User: The target is large ribosomal subunit protein bL9 from Tropheryma whipplei.

Target sequence: MTRVILVQDVNGLGSVGDVVEVKAGYSRNYLVPKGMAVRWTEGAQKHIGDISAARRAREAAALQEARDIANTLAKEAVTRELRLAANAGEDGRLFGSVTAANIAKVLSSASGHKIDRGKIEIDSPIKTLGEHTVKVKLHPNVKVDINVVVYAE

Starting minibinder, 66 residues: PNEANMSPDDRNVVAQLKFLLGLAEAKSPDEMRVIHREAVKDQPPDTRALMDAWFDAIMKRRLAAQ

Predicted starting complex, target first:
């Protein structure tokens, strides 16, 4: 048995940063050549711990920022309505549809942060005036439904 | 501890660790190539050969997964 430090998740063995004991042949012929682990040393264990802690702190900060943006959008949708103008006929049907880019501009203005169109999920095409709900994926773990109001120019 | 207190063996394994984690975080093949070029620049021949083999294996797996 030999000790290795995992540098990626390995099913049935462990996660990045884990120190595991494996058969020497498994380390030598599979884990190390494929770049999935490095040989254990005391110094390497200390450094992977520091790197992992810094990564977790960055991920937590990113998650908290996404939650703050989501809360701001939710408040703005309730207090001021998030509105966008579109061309429509007398029956309230749009001549086209509202795009993710249009929605992204409104949400960016309301939140004070840039929200790319790629974060906007529109389940059904928006082809009428009135209230519509869009999904905004701000983070893999932060998705919010935001009400927007489409009105006639 | 400080770098001055690390054995040459520890320094080599830490460099390997940083390289592999860097490749795992890379978002494109071009970024991986930059990381590889910079990492091998000041490494002894044995460490360079290992990093080259890792780069080739990891790149091959990523391209095959597309």
């Amino acid at each position: 048995m030999t000790r290795v430090i995992l540098v990626q998740d390995v099913n049935g063995l462990g996660s990045v940063g884990d120190v595991v004991e494996v058969k020497a042949g498994y380390s030598r012929n599979y884990l190390v050549p494929k770049g999935m682990a490095v040989r254990w040393t005391e110094g390497a264990q200390k450094h992977i711990g520091d790197i992992s802690a810094a990564r977790r702190a960055r991920e937590a900060a990113a998650l908290q920022e996404a939650r703050d943006i989501a809360n701001t959008l939710a408040k703005e949708a309730v207090t001021r309505e998030l509105r966008l103008a579109a061309n429509a006929g007398e029956d309230g049907r749009l001549f086209g549809s509202v795009t993710a880019a249009n929605i992204a501009k409104v949400l960016s203005s309301a939140s004070g942060h840039k929200i790319d169109r790629g974060k906007i999920e529109i389940d059904s095409p928006i082809k009428t005036l009135g209230e519509h709900t869009v999904k905004v994926k701000l983070h893999p773990n932060v998705k919010v439904d935001i009400n927007v109001v489409v009105y006639a120019e | 501890p400080n770098e001055a207190n690390m054995s040459p063996d520890d320094r080599n394994v830490v460099a390997q660790l940083k390289f592999l984690l860097g490749l795992a975080e890379a978002k494109s093949p071009d970024e991986m190539r930059v990381i590889h070029r910079e990492a091998v620049k000041d490494q002894p021949p044995d460490t360079r050969a290992l990093m080259d083999a890792w780069f080739d294996a990891i790149m091959k797996r990523r391209l095959a997964a597309q």

What is the site like?

Advisor: It is a largely hydrophobic patch around target Val7, Val38, Ala44 and Ile48, with polar and charged edges. The binder's first helix lies across it, and its third helix meets target residues Val32 to Gly35. All structures and outcomes here are computed, not measured.

User: Does D10I+L21F make the binder less effective?

Advisor: Yes, it is predicted to be far less effective. In the starting binder's first helix, Asp10 hydrogen-bonds to target Thr41, and Leu21 rests against target Val7, Ile48 and Ile51. The variant has no reliable modelled pose. Isoleucine cannot make that side-chain bond and phenylalanine needs more room, but their effects cannot be separated.

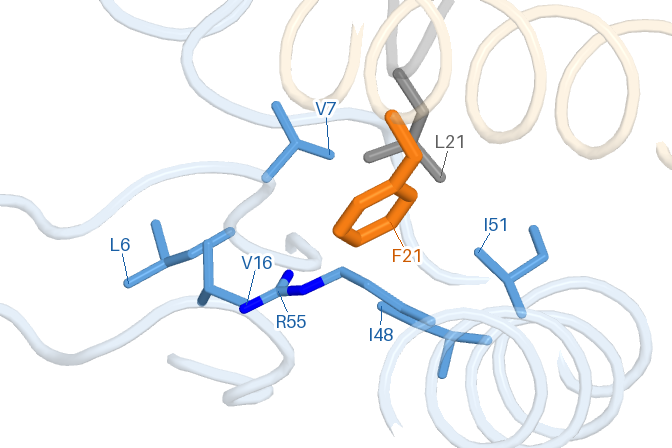
L21F near target Val7, Ile48 and Ile51, with the old side chain gray, the new one orange and target residues blue. Each close-up shows one of several predicted models, with close polar atoms joined by dashes; the discussion ignores those that don't recur across predictions.

User: Could L20M strengthen binding?

Advisor: No, it is predicted to reduce binding. Binder Leu20, in the first helix, touches target Val7 and Gly35. Methionine keeps both and adds target Val38, while binder Arg61 gains a hydrogen bond to target Gln8. These added contacts do not explain the decline.

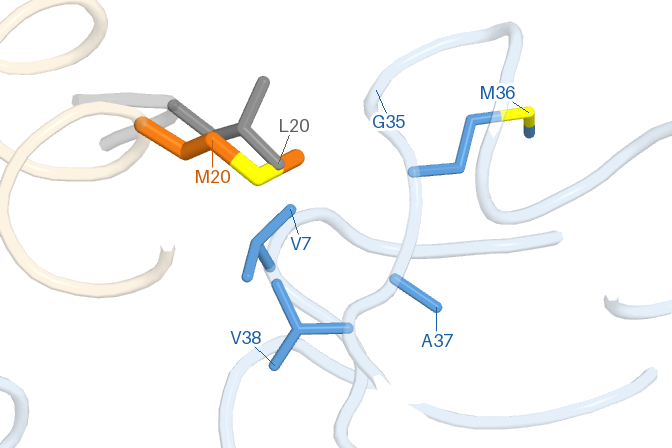
L20M beside target Val7, Gly35 and Val38.

User: Does the L21R variant bind more tightly or more loosely than the best design so far?

Advisor: Far more loosely, by prediction. Arginine touches target Val7 and Val16 and hydrogen-bonds to the Val7 backbone, but gives up leucine's contacts with target Ile48 and Ile51. Binder Leu17 also shifts from Ile48 to Ile51. The new positive charge lies close to target Arg55, so repulsion may contribute.

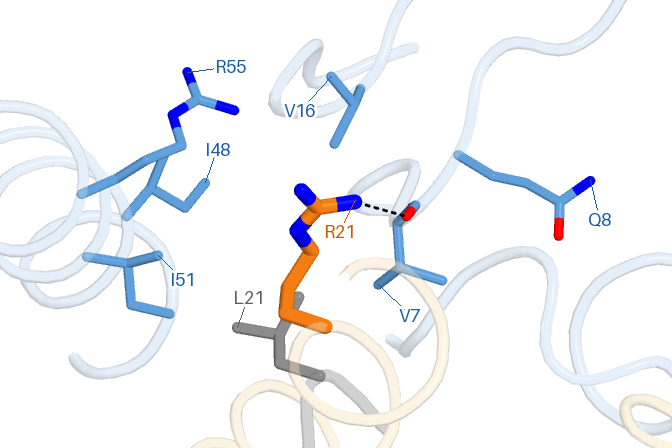
L21R among target Val7, Val16, Ile51 and Arg55.

User: Does L21K gain or lose affinity?

Advisor: It loses a great deal of predicted affinity. The variant cannot be placed reliably, so its contacts are unknown. Together with the arginine result, this suggests that positive charge is a poor replacement for leucine in this hydrophobic spot near target Arg55.

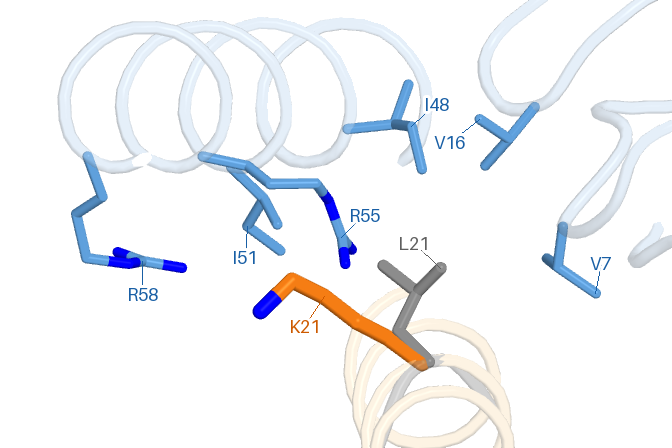
L21K laid onto the earlier design's pose, near target Val7, Ile51 and Arg55.

User: Does E25K weaken the binder?

Advisor: No, it is predicted to be about equally effective. Binder Glu25, in the first helix, forms a salt bridge with target Arg55, whereas lysine finds no lasting partner. Binder Leu21 loses its packing too. New contacts may compensate: binder Asp10 and Val14 reach target Gly43, and binder Leu17 reaches target Val7.

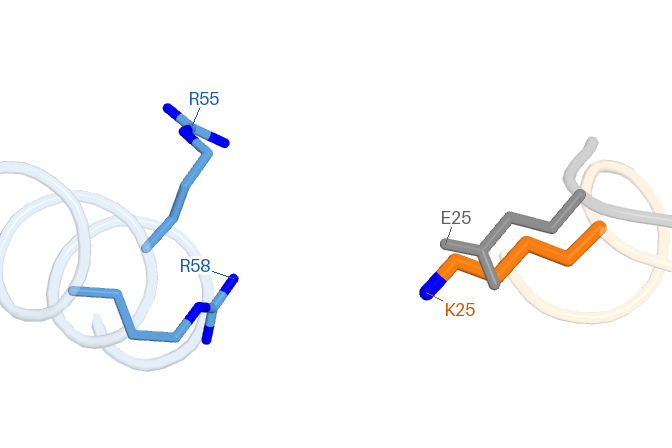
E25K near target Arg55 and Arg58.

User: Could D9Y boost binding?

Advisor: No, binding is expected to fall. Binder Asp9, early in the first helix, makes a salt bridge with target Arg39. Tyrosine hydrogen-bonds to that arginine and leans against target Thr41, but these neutral interactions probably do not make up for the charge pairing.

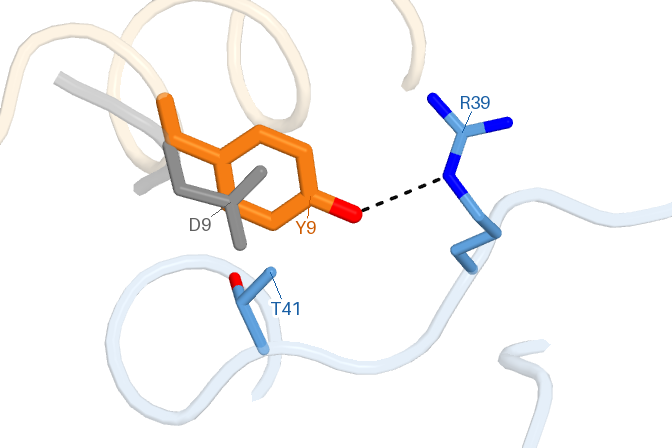
D9Y beside target Arg39 and Thr41.

User: Is binding tighter or looser with E25A?

Advisor: Neither; predicted binding is about the same. Alanine removes the salt bridge to target Arg55, while binder Val14 gains contact with target Gly43 and binder Leu21 loses target Ile48. Both substitutions at position 25 suggest that this bridge is dispensable.

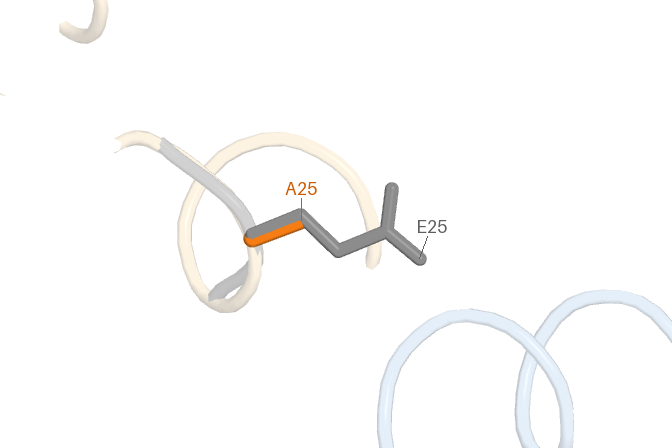
E25A with the old binder laid onto the new pose and no target residue close enough to draw.

User: Explain whether D10S+L20F gains or loses affinity.

Advisor: It loses affinity heavily in the prediction, and no dependable pose emerges. Serine might fail to reproduce binder Asp10's hydrogen bond to target Thr41, and phenylalanine might crowd target Val7 and Gly35, where leucine fits. Neither substitution can be singled out.

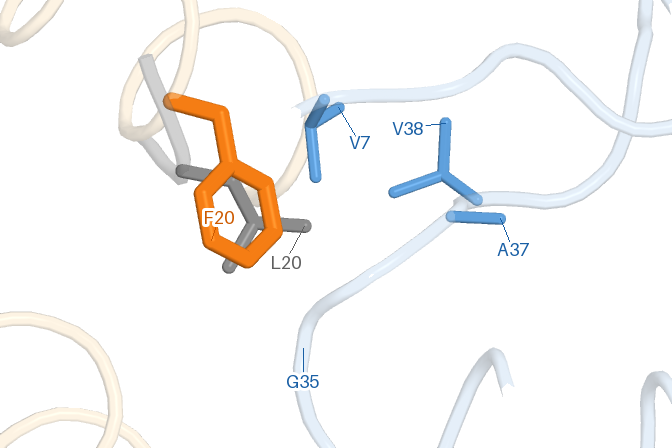
L20F near target Val7, Gly35 and Val38.

User: Does R61Q make the binder less effective?

Advisor: No, it is computed to be about as effective. Binder Arg61, in the third helix, hydrogen-bonds to the backbone of target Lys34. The shorter glutamine makes no persistent contact, which suggests that the bond contributes little.

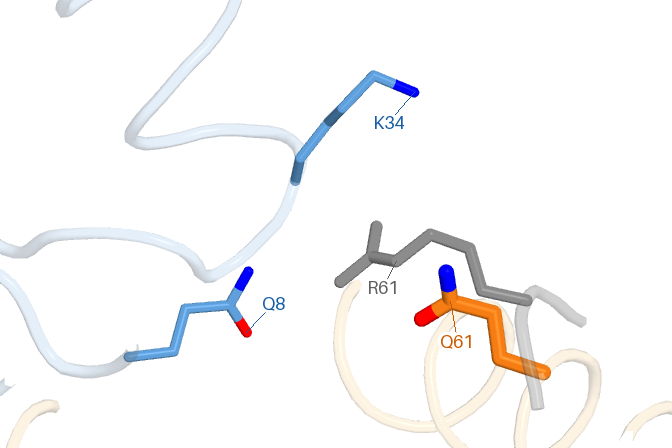
R61Q near target Gln8 and Lys34.

User: Could I58L improve binding?

Advisor: No, predicted binding stays level. Binder Ile58, in the third helix, only grazes target Lys34, and leucine does likewise. Binder Leu21 loses contact with target Ile48, apparently at little cost. A similar hydrophobic side chain at the rim plausibly changes little.

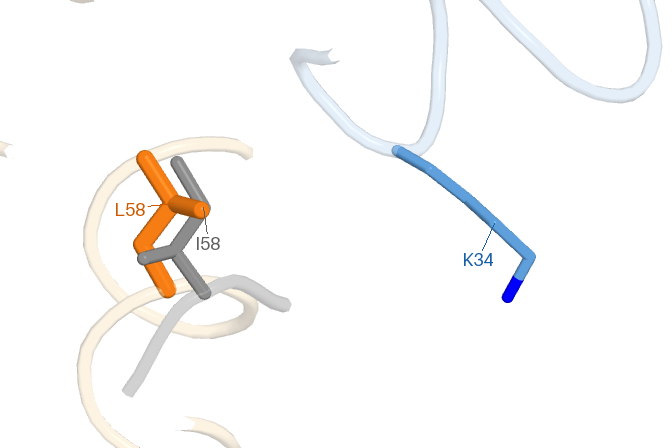
I58L beside target Lys34.

User: Does L20I+L21R bind more tightly or more loosely?

Advisor: Far more loosely, according to the prediction. The binder's two leucines cover target Val7, Gly35, Ile48 and Ile51, while the variant has no trustworthy pose. L21R alone fares very poorly and could account for this, leaving isoleucine's effect unknown.

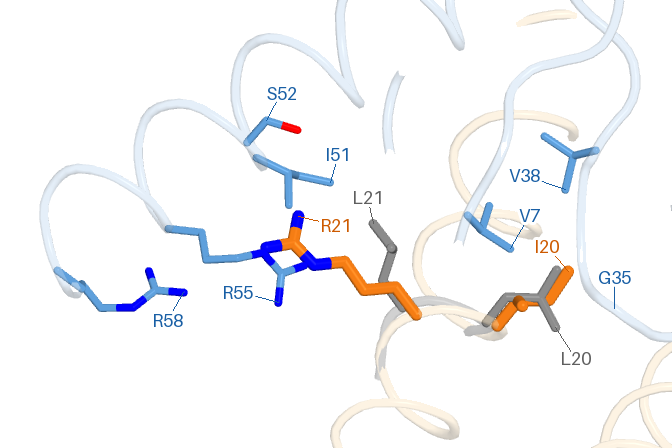
L20I+L21R laid onto the earlier design's pose, near target Val7, Gly35, Ile51 and Arg55.

User: Does V13D+I58K gain or lose affinity?

Advisor: Its predicted affinity drops sharply. Binder Val13, in the first helix, nestles against target Val38, Arg39 and Thr41, whereas binder Ile58 merely brushes target Lys34. The new contacts cannot be modelled with confidence. Burying aspartate could be costly, as could bringing two lysines together, but neither substitution is tested alone.

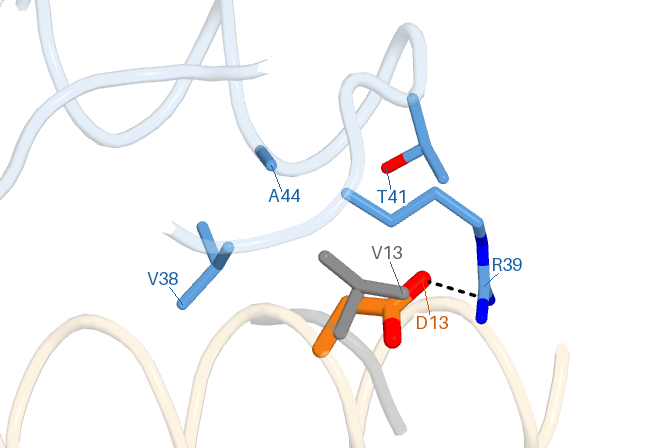
V13D among target Val38, Arg39, Thr41 and Ala44.

User: Does Q16W impair binding?

Advisor: Yes, predicted binding is far weaker. Binder Gln16, in the first helix, makes only glancing contact with target Val38, and the variant yields no reliable pose. Tryptophan may be too bulky here, though the contacts do not establish that. The starting sequence remains the best design so far.

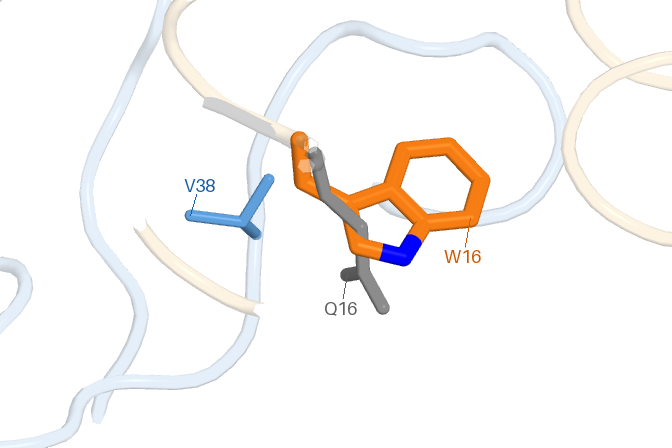
Q16W laid onto the earlier design's pose, beside target Val38.

User: Could L17V strengthen binding?

Advisor: Yes, it is predicted to strengthen binding, and this becomes the best design so far. Binder Leu17, midway along the first helix, contacts target Val38, Ala44 and Ile48; valine contacts target Val7 and Ile48. Binder Lys18 gains target Ile51, and binder Trp54 gains target Val38. Meanwhile, binder Val13 loses target Val38, and binder Leu21 loses target Ile48 and Ile51. The smaller side chain may let the helices settle differently, although these exchanges do not clearly explain the gain.

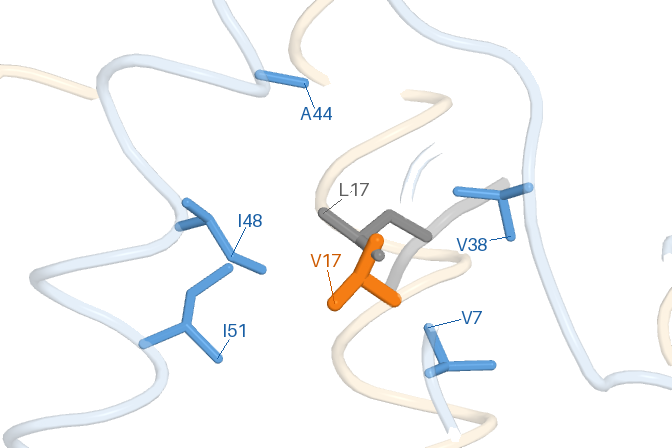
L17V among target Val7, Val38, Ala44 and Ile48.

User: Does V17L+W54M bind more tightly or more loosely than that design?

Advisor: More tightly, by prediction, so both substitutions carry forward. Restored binder Leu17 touches target Val38, Ala44, His47 and Ile48. In the third helix, binder Trp54 hydrogen-bonds to the target Val32 backbone and touches target Gly35 and Val38. Methionine instead lies against target Val32, Pro33 and Gly35, with a backbone-to-backbone hydrogen bond to Pro33. Its flexible side chain may let the helix approach more closely. Among other shifts, binder Asp10 gains a hydrogen bond to the target Gly43 backbone, binder Val13 regains target Val38, and binder Lys18 leaves target Ile51.

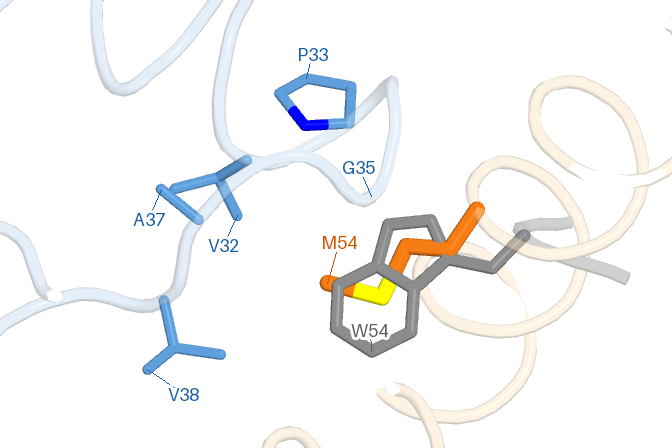
W54M beside target Val32, Pro33 and Gly35.

User: Does I58N gain or lose affinity against the best design so far?

Advisor: Neither; predicted affinity is about the same, and the substitution is not kept. In this design, binder Ile58 rests on target Gly35, while asparagine only skims target Gln8, Lys34 and Gly35. That hydrophobic contact therefore seems to add little.

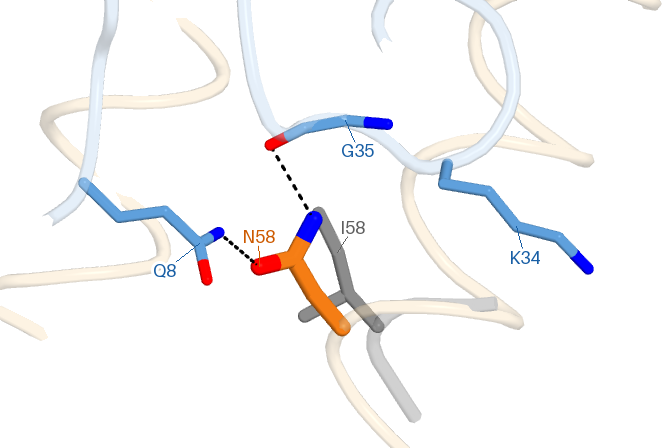
I58N near target Gln8, Lys34 and Gly35.

User: Which design is best overall?

Advisor: The predictions favor this sequence: PNEANMSPDDRNVVAQLKFLLGLAEAKSPDEMRVIHREAVKDQPPDTRALMDAMFDAIMKRRLAAQ

Its predicted binding is far better than the starting design's. Because position 17 returns to leucine, W54M is the only net substitution and accounts for that gain. Val17 together with Met54 remains untested.

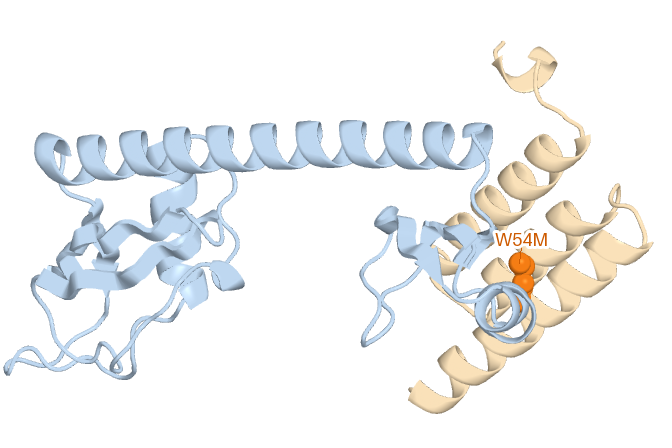
The whole final complex, with the target pale blue, the binder pale orange and the W54M side chain as orange spheres.

User: What does this target want from a binder?

Advisor: The predictions favor a hydrophobic face of modestly sized side chains: binder Val13, Val14, Leu17 and Leu20 over the patch around target Val7, Val38, Ala44 and Ile48. Valine also suits position 17 alongside binder Trp54. At the polar edge, they favor binder Asp9 paired with target Arg39, and the best design keeps Asp10 bonded to target Thr41 and Gly43. In the third helix, they prefer methionine to tryptophan at position 54, joining binder Leu50 against target Val32 and Pro33.

Binder positions 25, 58 and 61 tolerate the single substitutions tried. The predictions disfavor positive charge at binder position 21, tryptophan at 16, tyrosine at 9 and methionine at 20. Replacing Asp10, putting aspartate at 13, or putting phenylalanine at 20 or 21 also looks risky, though that evidence comes only from paired substitutions.